# Helix Against Loop: Designing a Minibinder for a Ferredoxin Surface

## The surface and the starting binder

The surface covered here is a compact patch of a bacterial ferredoxin where a glycine-rich loop, short stretches of helix and a few acidic side chains lie close together. The target is ferredoxin from Streptomycetaceae, one of a family of small iron-sulfur proteins that carry electrons. Every complex described below is a computed model, and every binding outcome is a prediction from such models, not a measurement.

Target sequence (ferredoxin): MSGGPLPAALRARVDRTRCVGAGMCAGVAPEEFEVDGHGKSRPRRPVAPASADLVEAVSLCPMEAIAVFDAGSGRPVRLWGDERPVEGP

The binder is a minibinder of 91 residues, built from three helices.

Starting binder sequence: PSPKERKAKREVLRFFRKVIRLFKKSVKRFIKRKGSPKAAKKMLKIAKEFKRRARRLMRRVKKSSPSKYRLYRLRLKRLNKRMWRKIVPLL

In silico complex, binder last:
């Protein structure tokens, strides 16, 4: 299970004590994150398809406030955004 | 260079421009909310420095091969984190 391909579906959680509301995640992955009325990032939906934008949003968060989990198993997923090739052209 | 390589370079550069824009947008949002002229001046200086350094990395991307694009993305992310660490105490 670990060390294989990214799960097809992910659940993101934002640690609101770490998040300062920089909004980088919402800018890179607007379909997945928004800055809420309290100035903190939150996921727009409970389960998101794994995508390059989602991976970039997690890795770009300057406070490292976003954790992701396999939507099926519930296990934490280590996004290898810095070390795993991000899907692109 | 192949069309695939040209596209990959364009996408990396577009990502850099997006991050620069988002950094500036976020700083402007905080300035509006905090109302401190002294803090605002410091935050704007930090945002200007971020843009300067990020554009320097973009110039290196333009001169580099695709094998280096992952490295330059990482450097931008590290720069972003470092500059936000300077912003956070001003919030």
């Amino acid at each position: 299970m670990s060390g294989g391909p990214l799960p097809a579906a992910l659940r993101a959680r934002v640690d609101r004590t770490r998040c300062v509301g920089a909004g980088m995640c919402a800018g890179v992955a607007p379909e997945e994150f928004e800055v809420d009325g309290h100035g903190k990032s939150r996921p727009r939906r409970p389960v998101a398809p794994a995508s390059a934008d989602l991976v970039e949003a997690v890795s770009l968060c300057p406070m490292e406030a976003i954790a992701v989990f396999d939507a099926g198993s519930g296990r934490p997923v280590r996004l290898w955004g810095d070390e795993r090739p991000v899907e692109g052209p | 260079p192949s069309p695939k390589e040209r596209k990959a370079k364009r996408e990396v550069l577009r990502f850099f421009r997006k991050v620069i824009r988002l950094f500036k947008k976020s700083v402007k949002r905080f300035i509006k909310r905090k109302g401190s002229p002294k803090a605002a001046k410091k935050m704007l200086k930090i945002a200007k420095e971020f843009k300067r350094r990020a554009r320097r990395l973009m110039r290196r991307v333009k001169k580099s091969s695709p094998s280096k694009y992952r490295l330059y993305r990482l450097r931008l992310k590290r720069l972003n984190k470092r500059m936000w660490r300077k912003i956070v105490p001003l919030l």

Three kinds of chemistry meet on the target's side. Met24, Val28 and Leu60 offer nonpolar side chains. The loop from Val20 to Gly23 offers mostly backbone, because glycine and alanine have little or no side chain to grip. Glu56 and Glu64 offer negative charge.

The binder answers with helices 1 and 3. From helix 1, Phe15, Lys18, Val19, Leu22, Ser26, Arg29 and Phe30 face the target. From helix 3 come Arg73, Lys77, Asn80, Lys81, Trp84 and Val88. Helix 2 makes no direct contact. Each mutant below is compared with the running best, which at first is the starting binder.

## Helix 3 beside Leu60, Asp82 and Glu56

The first mutant carries Asn80Tyr. Asn80 lies on helix 3, where its side chain hydrogen-bonds to the backbone of the target's Leu60 and rests against that residue. The mutant is expected to be a weaker binder, so the running best keeps Asn80. In the model, Tyr80 retains the hydrogen bond and also touches Met24, but the binder's Arg73 and Lys77 both lose their salt bridges with Glu56. A likely reason is that the bulkier ring is accommodated only at the expense of those charged contacts.

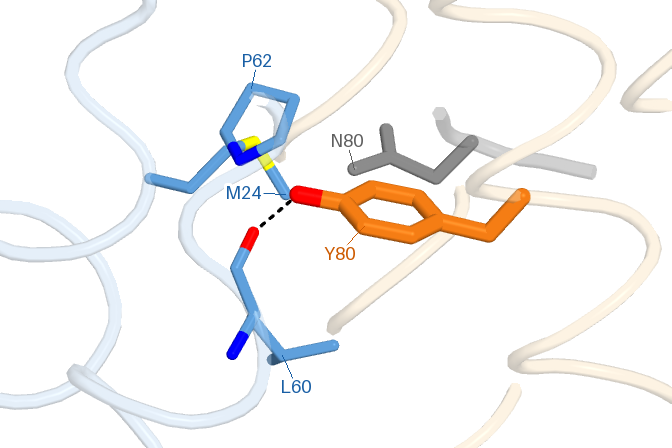
Close-up of Asn80Tyr, with the old side chain in gray, the new one in orange, and the target's Met24, Leu60 and Pro62 in blue. Only one of the repeated predictions is pictured each time, with dashes for its possible hydrogen bonds; only those that persist from model to model count as bonds in the text.

Next comes Arg70Ala, also on helix 3. Arg70 only grazes the target's Asp82. This replacement is predicted to leave binding about unchanged, and the running best stays as it is. Ala70 has no steady contact with the target; there was probably little to lose at this point.

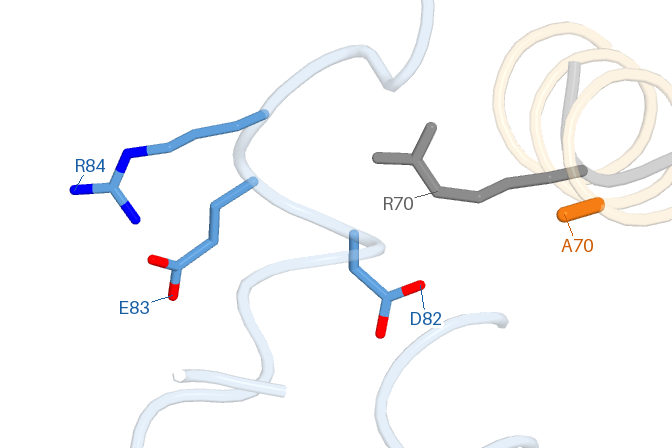
Close-up of Arg70Ala, with the target's Asp82, Glu83 and Arg84 drawn.

The following mutant combines Glu11Arg on helix 1 with Lys77His on helix 3. Glu11 has no steady contact with the target, while Lys77 forms a salt bridge with Glu56 and both hydrogen-bonds to and packs against Ser59. Predicted affinity is about level with the running best, which is retained. Arg11 still touches nothing on the target. His77 hydrogen-bonds to Glu56 and lies against Ser59 and Leu60, so a polar link to Glu56 survives, which may be why the pair is tolerated.

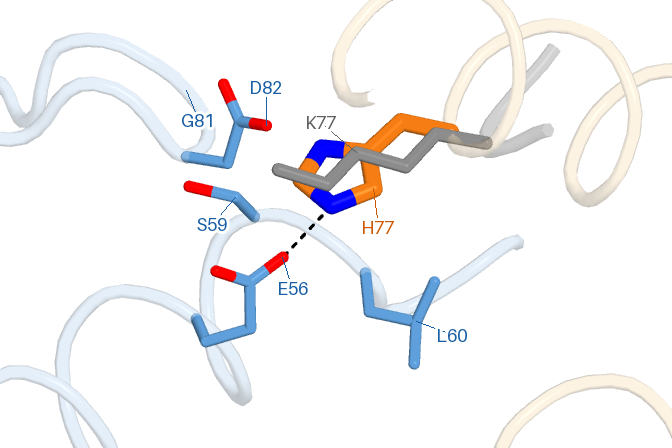
Close-up of Lys77His, with the target's Glu56, Ser59, Leu60, Gly81 and Asp82 drawn.

## Helix 1 and the helix behind it

Here Lys7Glu and Phe23Arg are made together, both on helix 1. Lys7 does not reach the target, and Phe23 makes only marginal contact with Met24. The double mutant is predicted to weaken binding, and neither replacement is kept. Arg23 actually lies more firmly against Met24 than Phe23 did, while Glu7 still touches nothing, so the contacts do not clearly explain the result. One possibility is that arginine's charge gains little beside a nonpolar methionine, but the drop cannot be assigned to either replacement.

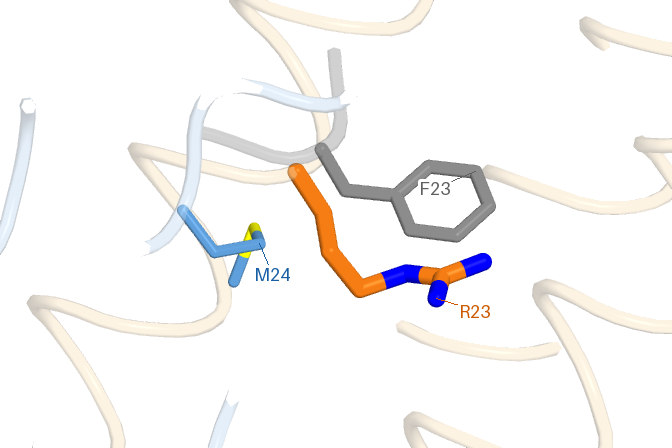
Close-up of Phe23Arg, with the target's Met24 drawn.

Lys4Val sits near the start of helix 1, where Lys4 makes no steady contact with the target. The mutant is expected to bind about as well as the running best, which does not change. Val4 makes no contact either. A few contacts shift elsewhere, with Phe30 gaining Ala22 while Lys18 loses Val28 and Asn80 loses its packing on Leu60. The simplest reading is that position 4 lies too far from the target to matter much.

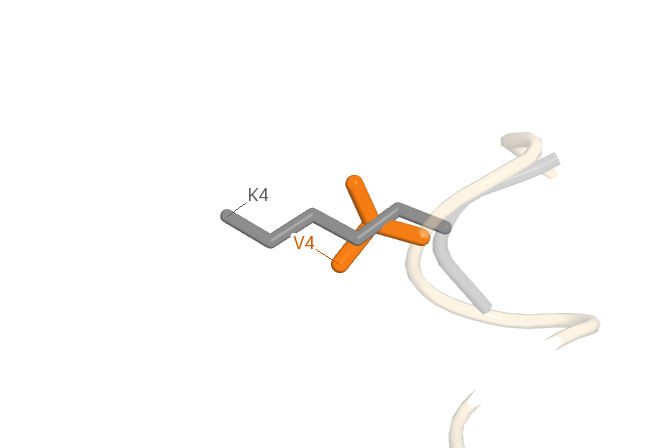
Close-up of Lys4Val, with the old binder laid onto the new pose and no target residue close enough to be drawn.

Another pair on helix 1 is Lys18Ala with Phe30Ile. Lys18 lies along the target's Val28, and Phe30 packs against Gly21. Together these replacements are predicted to reduce affinity, and the running best keeps both original residues. Ala18 no longer reaches the target, and Ile30 only skims Val20, Gly21 and Ala22. Ser26 gains contact with Ala22, but Val88 loses Val20. Giving up contact at two points at once is a plausible cause, though the pair does not show which point counts more.

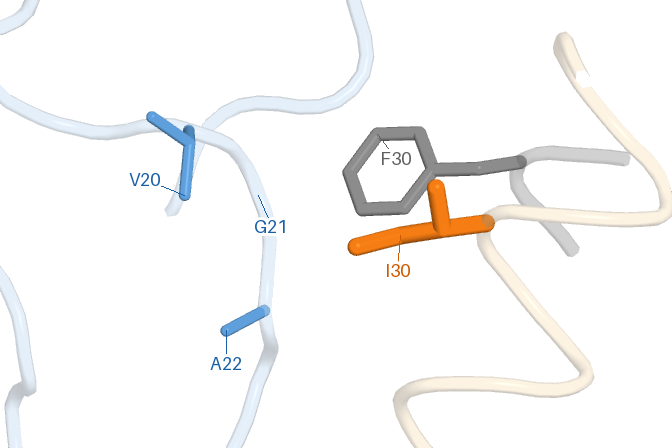
Close-up of Phe30Ile, with the target's Val20, Gly21 and Ala22 drawn.

Val61Ala moves to helix 2, where Val61 has no steady contact with the target. Predicted binding is essentially the same, so the running best stands. Ala61 also stays clear of the target, and the one change at the interface is that Asn80 no longer packs on Leu60. Trimming this side chain apparently does not disturb the binding helices enough to register.

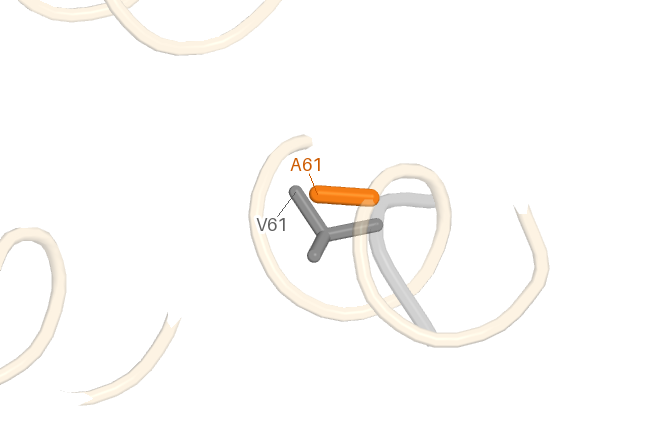
Close-up of Val61Ala, with no target residue close enough to be drawn.

## The glycine-rich loop

Arg29Met tests a residue of helix 1 whose side chain hydrogen-bonds to the backbone of the target's Gly21. The mutant is predicted to bind about as strongly as the running best, which keeps Arg29. Met29 merely brushes Gly21, and the hydrogen bond is gone. Ser26 and Phe30, however, both gain contact with Ala22, and this extra packing may offset the loss.

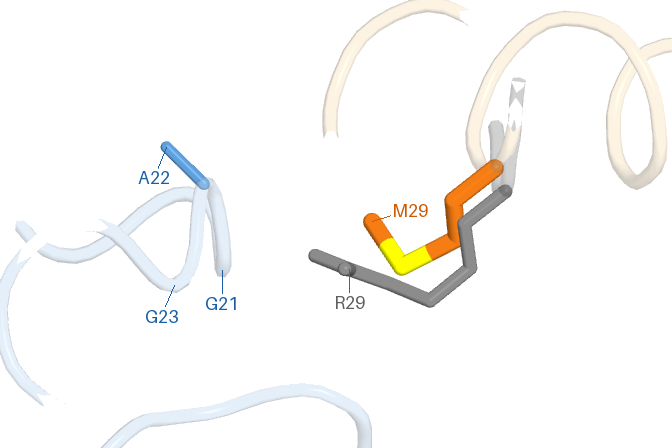
Close-up of Arg29Met, with the target's Gly21, Ala22 and Gly23 drawn.

Position 29 returns in a double mutant, Arg29Pro with Phe30Tyr. As before, Arg29 hydrogen-bonds to the backbone of Gly21, and Phe30 packs on the same glycine. This mutant is expected to be a far weaker binder, and the running best is unchanged. Tyr30 does find a hydrogen bond to the backbone of Val20, but Pro29 has no steady contact. On helix 3, Lys81 loses Pro62 and Glu64, and Val88 loses Val20. Proline fits poorly within a helix, so it is the likelier culprit, although Phe30Tyr is not tested alone.

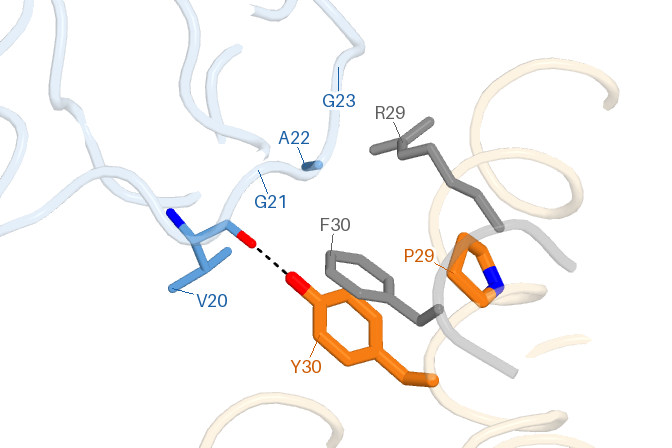
Close-up of Phe30Tyr and Arg29Pro, with the target's Val20, Gly21, Ala22 and Gly23 drawn.

Ser26Asn lies one helical turn before Phe30. The side chain of Ser26 hydrogen-bonds to the backbone of Ala22. This replacement is predicted to strengthen binding, and it is carried forward: the running best now has Asn26. The new side chain keeps the hydrogen bond and also packs on Ala22 and Gly23. Elsewhere, Leu22 reaches Val28, Phe30 reaches Ala22, and the side chain of Arg85 hydrogen-bonds to the backbone of Pro62. Asparagine is polar like serine but larger, which probably lets it cover more of the loop without giving up the hydrogen bond.

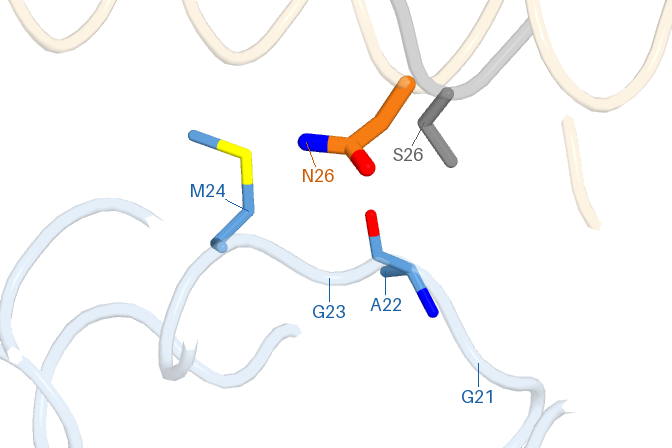
Close-up of Ser26Asn, with the target's Gly21, Ala22, Gly23 and Met24 drawn.

## Around Glu56, Leu60 and Asp82

In the new running best, Arg70 forms a full salt bridge with the target's Asp82. Arg70Gln removes the charge. Predicted affinity stays about the same, and Arg70 is retained. Gln70 has no steady contact with the target. As with Arg70Ala, the loss of contact here appears to cost little, which suggests that the salt bridge adds little to the predicted binding.

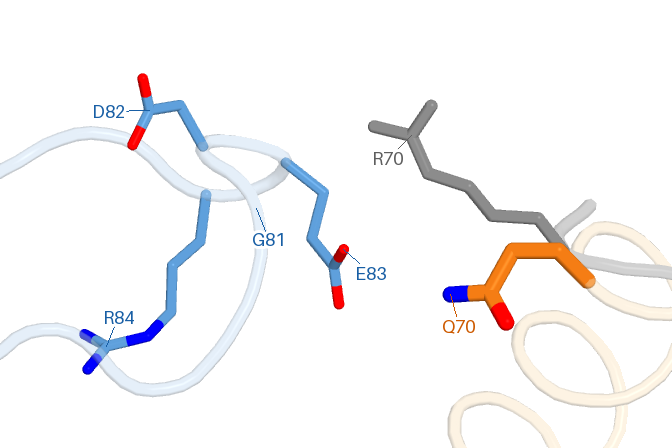
Close-up of Arg70Gln, with the target's Gly81, Asp82, Glu83 and Arg84 drawn.

The next mutant joins Val19Tyr on helix 1 to Arg75His on helix 3. Val19 packs on the target's Leu60, and Arg75 has no steady contact. The pair is predicted to weaken binding greatly, so neither replacement enters the running best. Tyr19 touches both Glu56 and Leu60 and hydrogen-bonds to Glu56, yet the whole pose shifts. Phe15 loses Leu60, Asn26 loses its hydrogen bond to the backbone of Ala22, and Arg73 loses its salt bridge with Glu56. The tyrosine is probably too large for the space valine fills, though His75 is also present.

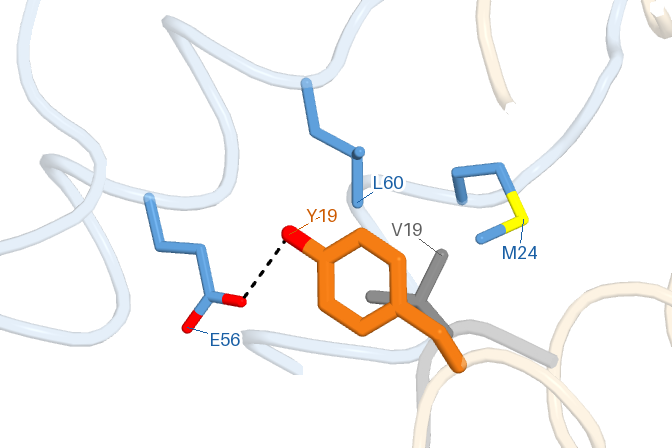
Close-up of Val19Tyr, with the target's Met24, Glu56 and Leu60 drawn.

Lys77Arg is a milder exchange on helix 3. Lys77 forms a salt bridge with Glu56 and packs on Ser59. The mutant is expected to match the running best, which keeps its lysine. Arg77 preserves both contacts and adds a hydrogen bond to Ser59. Since both residues are long and positively charged, similar behavior is unsurprising.

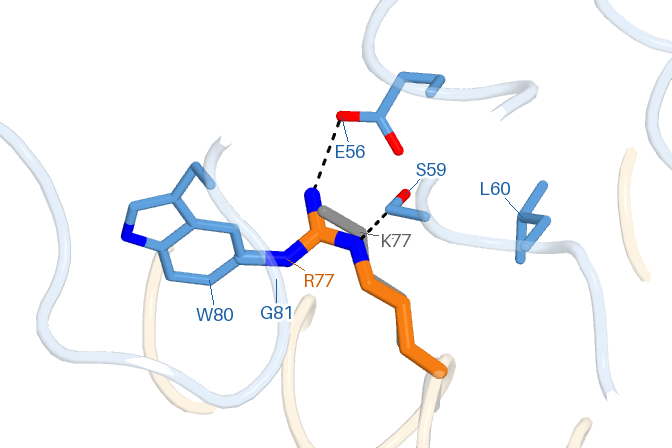
Close-up of Lys77Arg, with the target's Glu56, Ser59, Leu60, Trp80 and Gly81 drawn.

Val19Trp revisits the position that packs on Leu60, this time as a single replacement. It is predicted to weaken binding by a large margin, and Val19 stays in the running best. The model does not settle on a trustworthy placement, so its new contacts cannot be read. Tryptophan is much larger than valine, and excess bulk is the likely problem, in line with the tyrosine pair.

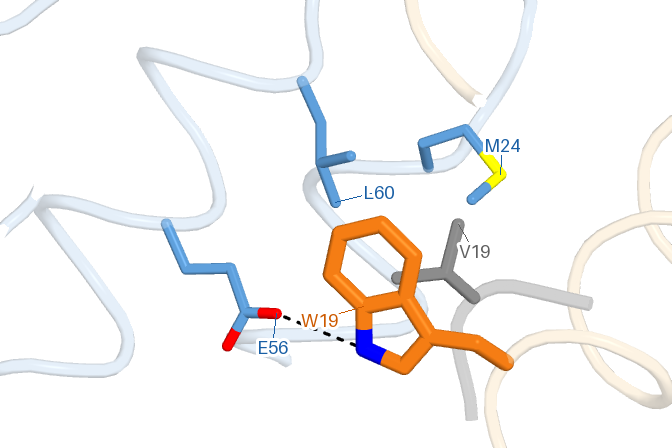
Close-up of Val19Trp, with the target's Met24, Glu56 and Leu60 drawn.

Arg70Leu puts a nonpolar side chain where Arg70 forms its salt bridge with Asp82. Binding is predicted to be about the same, and the running best is kept. Leu70 leaves Asp82 and packs on the target's Trp80 instead. A nonpolar contact may simply take the place of a charged one, at a position where alanine and glutamine are tolerated as well.

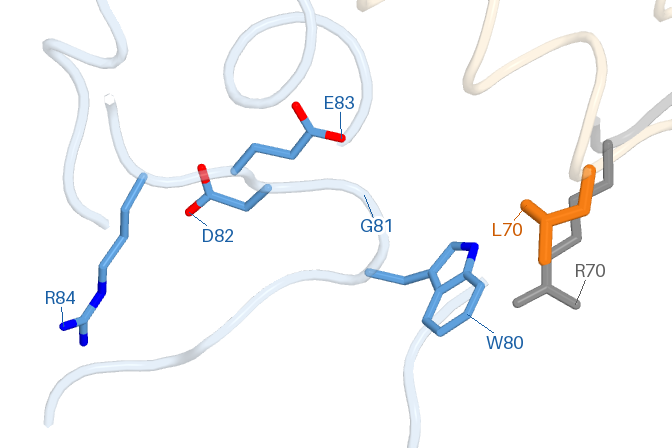
Close-up of Arg70Leu, with the target's Trp80, Gly81, Asp82, Glu83 and Arg84 drawn.

## The nonpolar face of helix 1

Leu22Val and Phe30Leu are made together on helix 1. Leu22 packs on the target's Met24, Gly27 and Val28, and Phe30 on Gly21 and Ala22. The double mutant is predicted to enhance affinity, and both replacements join the running best beside Asn26. Val22 keeps Met24 and Gly27 but gives up Val28, and Leu30 only lightly touches the loop. In exchange, Lys18 forms a salt bridge with Asp53, Phe23 packs on Met24, and the side chain of Asn26 hydrogen-bonds to the backbone of Gly23; Lys81 loses Pro62. The smaller side chains may leave room for these neighboring contacts, but the pair does not separate their contributions.

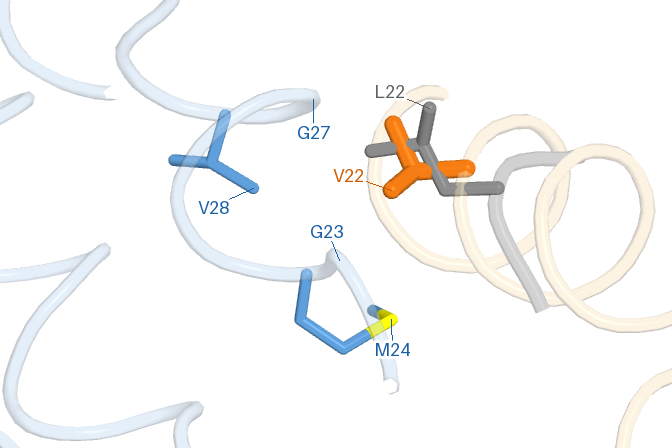
Close-up of Leu22Val, with the target's Gly23, Met24, Gly27 and Val28 drawn.

Leu44Phe returns to helix 2, where Leu44 has no steady contact with the target. The mutant is predicted to be no better or worse than the running best, which keeps Leu44. Phe44 does not reach the target either, although Val22 gains contact with Val28. The added bulk seems to be absorbed away from the interface.

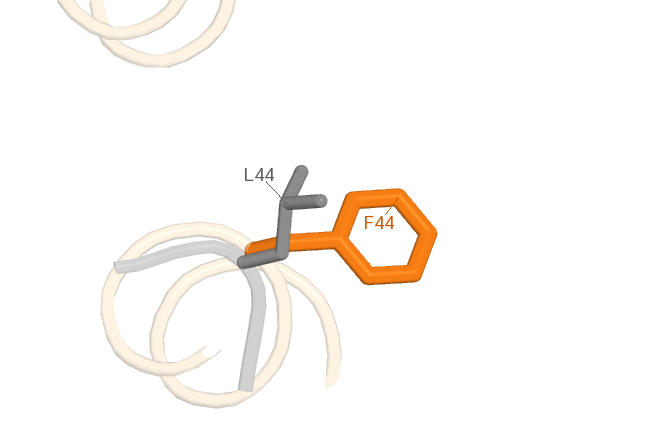
Close-up of Leu44Phe, with no target residue close enough to be drawn.

Phe15Trp exchanges one aromatic residue for another on helix 1. Phe15 packs on the target's Glu56 and Leu60. Predicted binding holds steady, and Phe15 remains. Trp15 stays against Glu56 and adds a hydrogen bond to it, but it loses Leu60, and Arg70 loses its salt bridge with Asp82. The new polar link may balance the lost nonpolar contact.

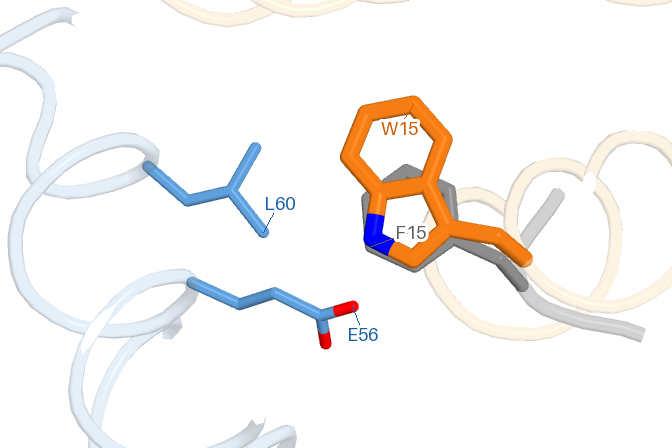
Close-up of Phe15Trp, with the target's Glu56 and Leu60 drawn.

With the series complete, the overall best is the binder carrying Ser26Asn, Leu22Val and Phe30Leu. It is predicted to bind far more strongly than the starting binder.

Final binder sequence: PSPKERKAKREVLRFFRKVIRVFKKNVKRLIKRKGSPKAAKKMLKIAKEFKRRARRLMRRVKKSSPSKYRLYRLRLKRLNKRMWRKIVPLL

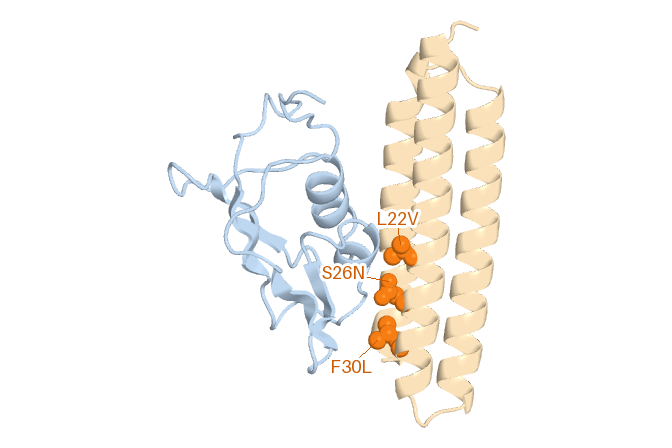
The whole final complex, with the target in pale blue, the binder in pale orange, and the side chains that differ from the start shown as orange spheres.

## What this target wants from a binder

The predictions favor a helix 1 that lies close to the target without crowding it. Position 19, facing Leu60, wants a compact nonpolar residue such as valine: tryptophan is predicted to be far worse, and so is tyrosine, though tyrosine was tested only alongside Arg75His. Position 15 accepts either phenylalanine or tryptophan. Valine at 22 and leucine at 30 are favored as a pair, so their separate value stays open.

Facing the glycine-rich loop, position 26 wants a polar side chain that can both hydrogen-bond to the backbone and pack, and asparagine does this better than serine in the models. Position 29 tolerates arginine or methionine, but proline is best avoided there.

Acidic residues on the target make positive charge useful in places. Lys18 reaches Asp53 in the final model, and its loss is suspect only as part of a pair. At position 77, lysine and arginine perform alike near Glu56, and histidine is tolerated alongside Glu11Arg. Arg73 pairs with Glu56 and Lys81 with Glu64, but neither was varied. Position 70 is permissive, since its salt bridge with Asp82 can go without a clear predicted cost.

On helix 3, asparagine suits position 80 better than tyrosine. Trp84 and Val88 add nonpolar contact in the final model, though they too remain untested. The broader lesson is that a new contact is not automatically a gain: Tyr80 and Tyr19 both make new contacts, yet their mutants are predicted to bind less well, as contacts elsewhere are lost.